A nanobody against an HPt domain-containing protein

The starting design was a 115-residue nanobody that sat against a mostly helical surface of its target, an HPt domain-containing protein from unclassified Betaproteobacteria. All structures and effects described here were predicted by a model, and none was tested experimentally.

Target sequence: MRMKIRLEVEPSLKELVPDFLENRRRDLERMRQALQAGDLAAIRDVGQNIRCFSRVYGFDDLTALGEEIRCAADECSTMRIVSLQGKLADYLSRVEIG

Starting nanobody: QVQLQESGGGLVQPGGSLRLSCAASGSVSSIKLMGWYRQPPGKQREWVATIFSNGKIAYADSVKGRFAISRDNAKNTVYLQMNDLKPEDTAVYYCNAESRRGESWGQGTQVTVSS

Folding the sequences together gives this model.
Amino acid sequence: MRMKIRLEVEPSLKELVPDFLENRRRDLERMRQALQAGDLAAIRDVGQNIRCFSRVYGFDDLTALGEEIRCAADECSTMRIVSLQGKLADYLSRVEIG
Amino acid sequence: QVQLQESGGGLVQPGGSLRLSCAASGSVSSIKLMGWYRQPPGKQREWVATIFSNGKIAYADSVKGRFAISRDNAKNTVYLQMNDLKPEDTAVYYCNAESRRGESWGQGTQVTVSS
């Protein structure tokens, strides 16, 4: 059984988190498609979105991961982007609302 | 699916005020939050304020007490009242919305605080 990652969120925002997570899964799919197409600008945009929207909820792990993705795209570091794609996919598959 | 249009930017002296507006159209019933970000010259886009569909409001520390976000549900419009403006508030201000089907950004409105 895979270990789950519990997201701590202000109780008044709990009801909004499922839609937030679904949008991050769409960001992961955008990232996969952009990487296949060699579209670094789109990968940078995904990183910015993850950083910006995760910041609002105080989800520090996702915020940091979004920043890493943005930086890797700015550096044109394809190997790092592939690694970060895997980290994002794993994170989102393990996350639960706490 | 959701289109956003900002307005209200301009040139203002330090200590002055401006009110930004962001009108949402399209699939507006699916919106879960709307907010404001800003991008200062040569810097990354940074969070300013958010109003959630349940009415909760959050601000970045740098603007607390000076800025106020509000929403007119009948018009699907969010406002940012900016008071006691400082030179470091100079930026392009972007409206955003997040919905069940993704996120949207406006085109931005320039706010310049200069004497």

Residues are numbered sequentially along each chain, without an antibody numbering scheme. The nanobody's framework residues Y37, W47 and W105, together with L33 of CDR1, T50 and F52 of CDR2, and N96 of CDR3, covered a hydrophobic stretch formed by target L13, L16, C52, F53, V56 and Y57. The rest of CDR3 lay mainly along a polar strip that included target D19, N23, R24 and R26. Each variant was made from the best design so far, called the reference, and compared with it.

The first change was F52M in CDR2, where the phenylalanine rested against target L13, L16, V56 and Y57. It was predicted to be neutral and was not kept. Methionine retained only the contact with L13, while binder E98 and E103 gained hydrogen bonds, which may have offset the loss.

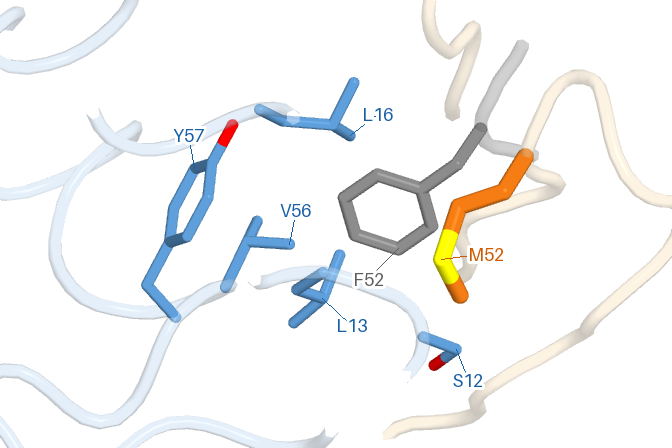
F52M beside target S12, L13, L16, V56 and Y57, with the old side chain gray, the new one orange and target residues blue. Dashes in these pictures mark polar contacts in a single prediction; a bond that most other predictions lack is treated as absent in the text.

In CDR3, R100K replaced an arginine that lay against target D19 and hydrogen-bonded through its backbone to target R26. The variant ranked level with the reference, which stayed in place. Lysine lost the D19 contact but kept the backbone bond, an interaction that does not require a particular side chain.

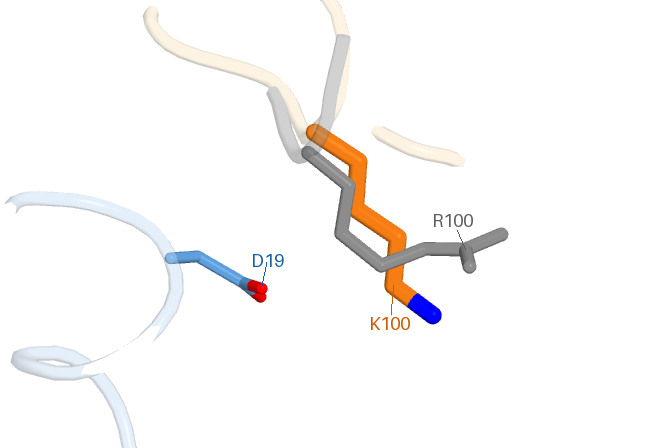
R100K shown with target D19.

Binder E103 formed a salt bridge with target R24, hydrogen-bonded to N49 and touched F53, although it also lay near the like charge of D27. With E103L, the nanobody was expected to be a weaker binder, and the change was dropped. Leucine still touched N49 and F53 but could make neither polar interaction. Those interactions apparently outweighed any repulsion from D27.

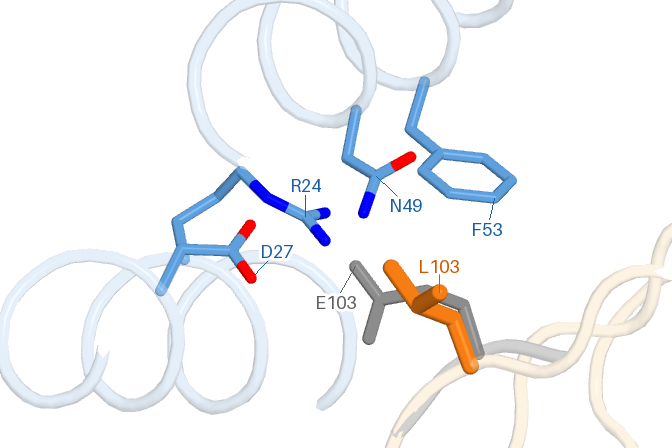
E103L among target R24, D27, N49 and F53.

N96K altered the base of CDR3, where asparagine met the ring of target F53. This variant ranked far lower and was discarded. Lysine also touched F53, but the salt bridges from binder K32 to target D19 and from binder E98 to target R24 disappeared. A longer, charged side chain was probably hard to accommodate at this hydrophobic site and disturbed its neighbors.

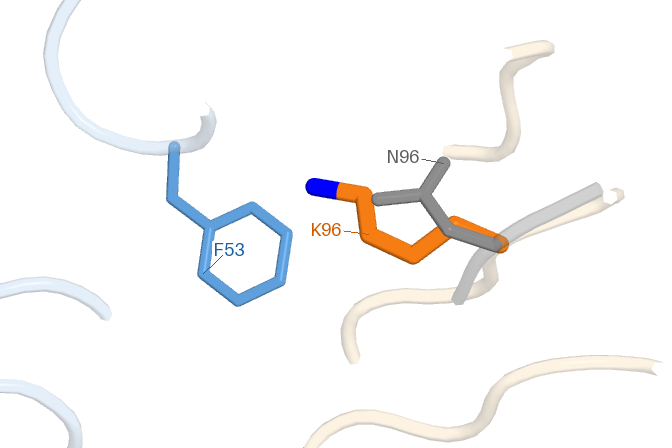
N96K next to target F53.

G102D placed an acidic side chain on a CDR3 glycine whose backbone hydrogen-bonded to target N23. By the model, the variant was about as likely to bind as the reference, and glycine stayed. Aspartate only grazed N23, and the backbone bond to target R26 passed from binder R100 to R101, suggesting that the loop could adjust at little cost.

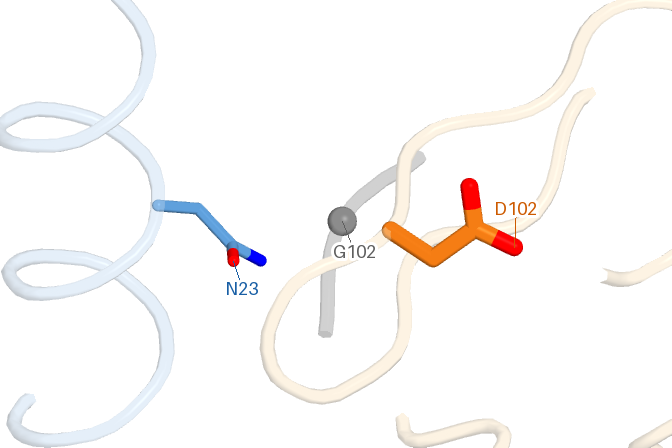
G102D near target N23.

The CDR3 glutamate replaced in E98Y paired with target R24 and touched F53. The change was predicted to be deleterious and was set aside. Tyrosine leaned on target F20 and hydrogen-bonded to the backbone of D19 and F20, while binder L33 lost contact with target Y57 and binder G102 lost its bond to target N23. The ring's bulk, the missing charge or both may have been responsible.

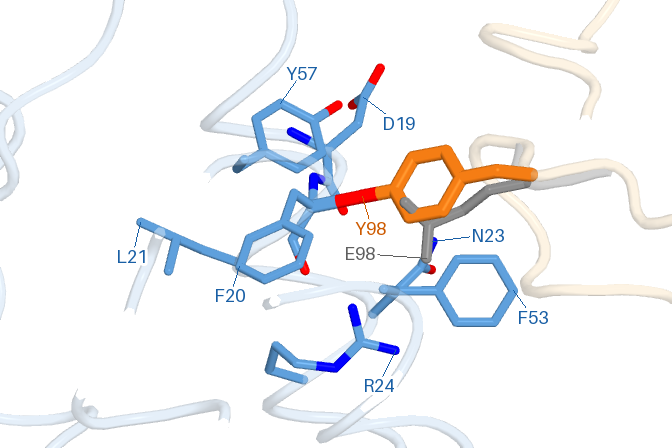
E98Y with surrounding target residues, including D19, F20, R24 and F53.

R100H returned to the arginine beside target D19 and R26. The ranking hardly moved, so the reference stood. Histidine preserved both the D19 contact and the backbone bond to R26, which suggested that a full positive charge was dispensable here.

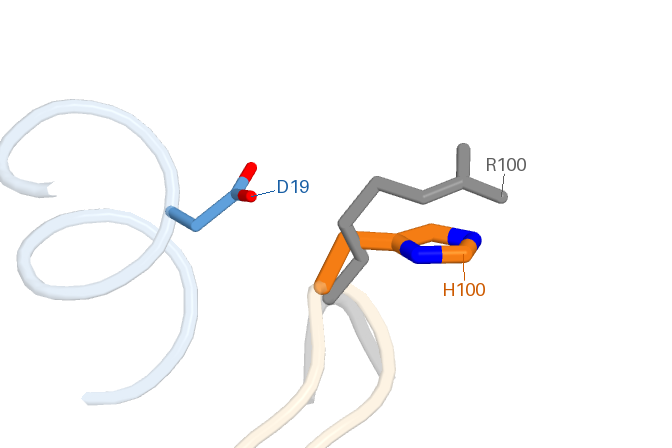
R100H beside target D19.

In CDR2, N54Y exchanged an asparagine that hydrogen-bonded to the backbone of target S12. It was predicted to be neutral and was not carried forward. Tyrosine lay against S12 and made its own hydrogen bond to it. Meanwhile, target Y57 lost contact with binder F52 and bonded to binder E98, which left target R24. These gains and losses may have roughly cancelled.

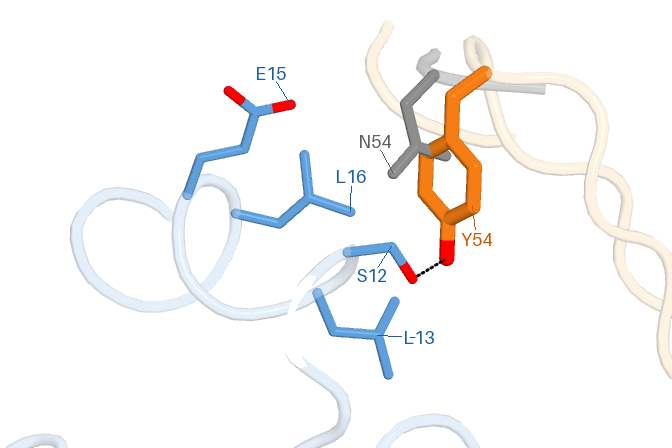
N54Y with target S12, L13, E15 and L16.

G102A added a methyl group to the glycine that bonded to target N23. The variant was expected to bind about as well as the reference, which was retained. As with aspartate, little contact with N23 remained, and binder R101 took over the backbone bond to target R26. The shared response pointed to the loss of glycine as the cause of the rearrangement.

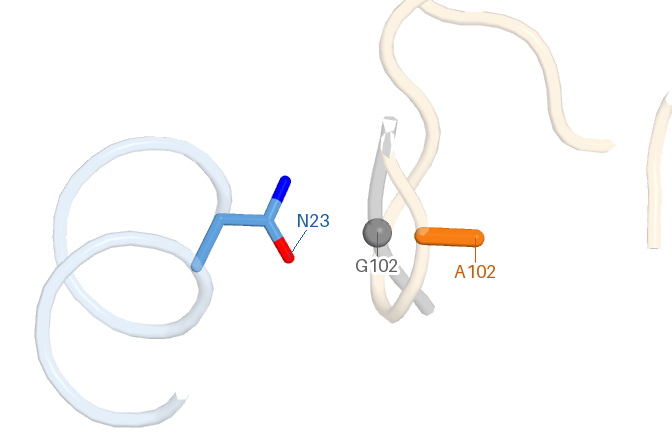
G102A near target N23.

In CDR1, K32R replaced a lysine that touched target L16 and formed a salt bridge with D19. The variant was expected to be a stronger binder and became the reference. Arginine kept the salt bridge and the packing against D19 but left L16, while binder L33 gained contact with target F53. Its broad guanidinium group may have paired with the carboxylate more favorably than the lysine amine did.

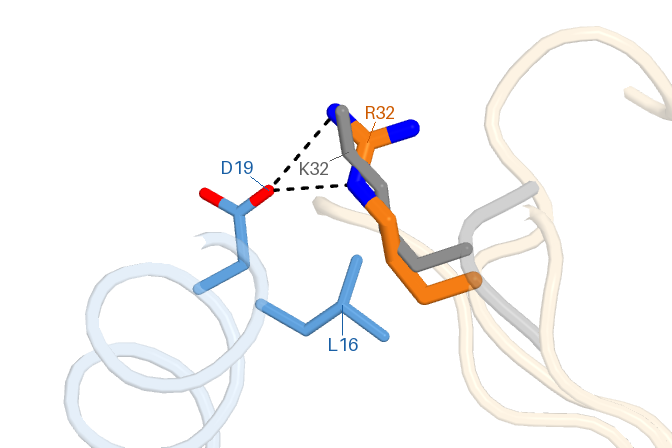
K32R beside target L16 and D19.

On this background, S99R lengthened a CDR3 residue that hydrogen-bonded to target N23 through its backbone. It ranked alongside the reference and was not adopted. The backbone bond persisted and the arginine side chain found no partner on the target, which probably explained the lack of effect.

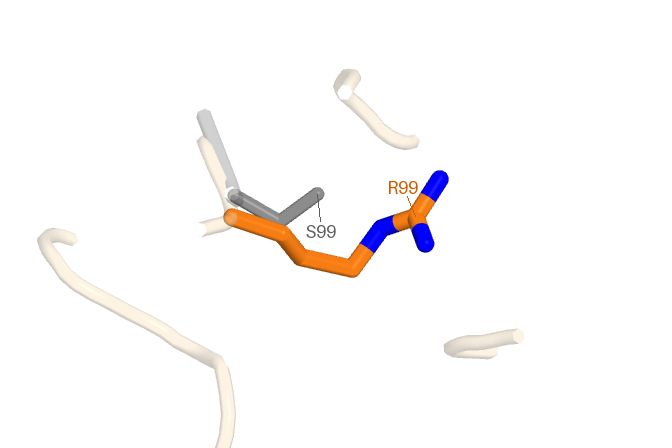
S99R, with no target residue close enough to be drawn.

R100V put a short, branched side chain in place of the arginine that contacted target D19 and R26. The predicted effect was neutral, and arginine stayed. Valine maintained both contacts. Together with lysine and histidine, it indicated that side-chain identity mattered little at this position.

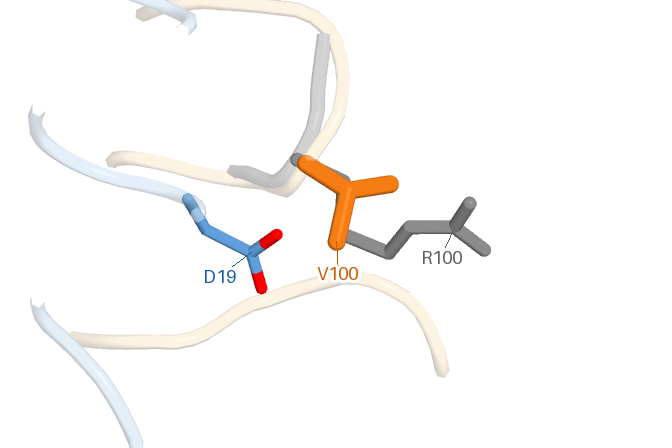
R100V shown with target D19.

E98L removed the glutamate that, in the current reference, touched target N23 and F53 and paired with R24. By the model, this variant was less likely to bind, and it was rejected. Leucine gave up those contacts and settled against target F20, as tyrosine had. Since both an aromatic and an aliphatic replacement fared poorly, the site seemed to prefer a carboxylate.

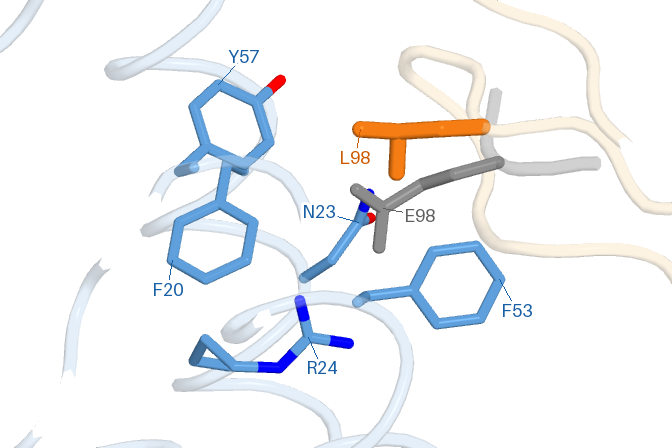
E98L among target F20, N23, R24, F53 and Y57.

Binder R101, in CDR3, lay close to the like charge of target R26. R101K left the ranking essentially unchanged and was not kept. Lysine made only glancing contact with target N23 and R26. It also preserved the positive charge, so the variant did not test whether removing that charge would help.

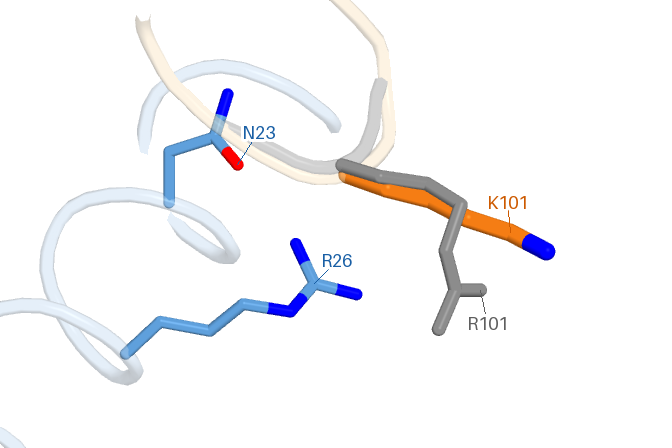
R101K near target N23 and R26.

S99A took the hydroxyl off the serine whose backbone bonded to target N23. The change was predicted to be beneficial and joined K32R in the reference. Alanine made the same backbone bond and no other contact changed, so the contacts did not explain the gain. An effect on the loop's conformation was one possibility.

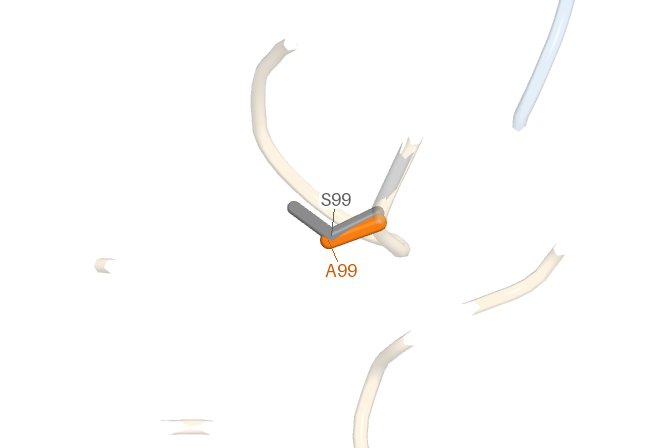
S99A, with no target residue near enough to appear.

L33R introduced a charge in CDR1, where leucine rested against the rings of target F53 and Y57. The variant ranked higher and became the reference. Arginine only skimmed target F53, V56 and Y57. Binder E98 left target N23, R24 and F53 to lie against Y57 and hydrogen-bond to it, and binder E103 gained contact with target N23. The benefit may therefore have been indirect, although a similar shift of E98 had brought no gain with N54Y. The result also suggested that the value of E98 did not rest solely on its salt bridge.

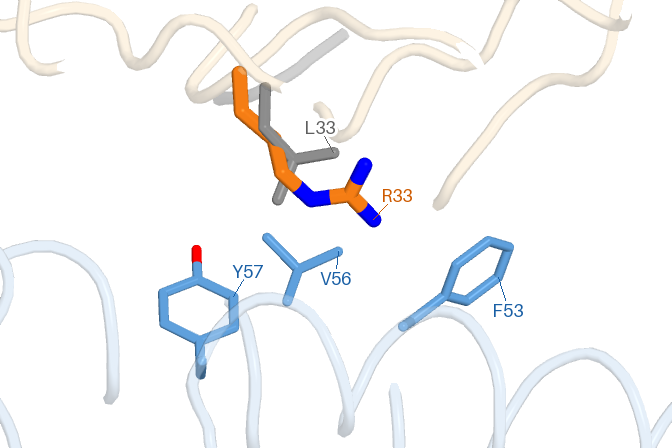
L33R beside target F53, V56 and Y57.

The best design overall was K32R/L33R/S99A. It ranked far higher than the starting nanobody, and its interface was predicted with confidence.

Final nanobody: QVQLQESGGGLVQPGGSLRLSCAASGSVSSIRRMGWYRQPPGKQREWVATIFSNGKIAYADSVKGRFAISRDNAKNTVYLQMNDLKPEDTAVYYCNAEARRGESWGQGTQVTVSS

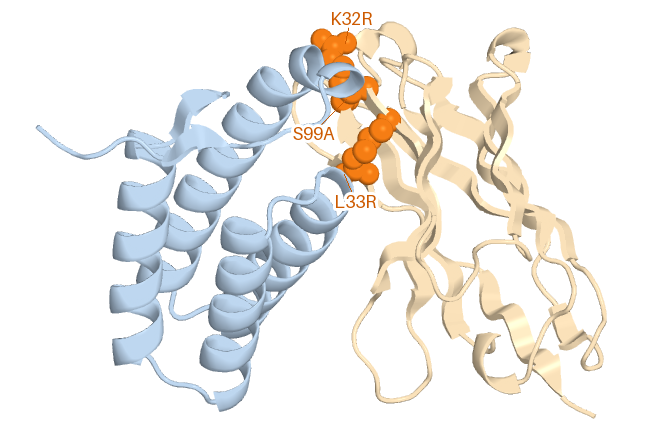
The whole final complex, with the target pale blue, the binder pale orange and the side chains that differ from the start as orange spheres.

The predictions favored a binder that covered the target's hydrophobic stretch and matched the charges beside it. In the final design, binder Y37, W47, F52 and W105 supplied aromatic cover, while binder Q44 hydrogen-bonded to target R44 and R70 and binder K56 paired with target E10. Of these binder residues only F52 was varied, and it tolerated methionine. The preferred charges were arginine at binder position 32 opposite target D19, glutamate at 103 opposite target R24, and glutamate at 98 within reach of target R24 or Y57. Arginine at 33 and alanine at 99 were also favored, for less evident reasons.

Binder positions 54, 100, 101 and 102 accepted the replacements tried without predicted gain. The changes to avoid, by the model, were hydrophobic or aromatic substitutes for the CDR3 glutamates and, above all, lysine in place of the small, neutral N96 against target F53.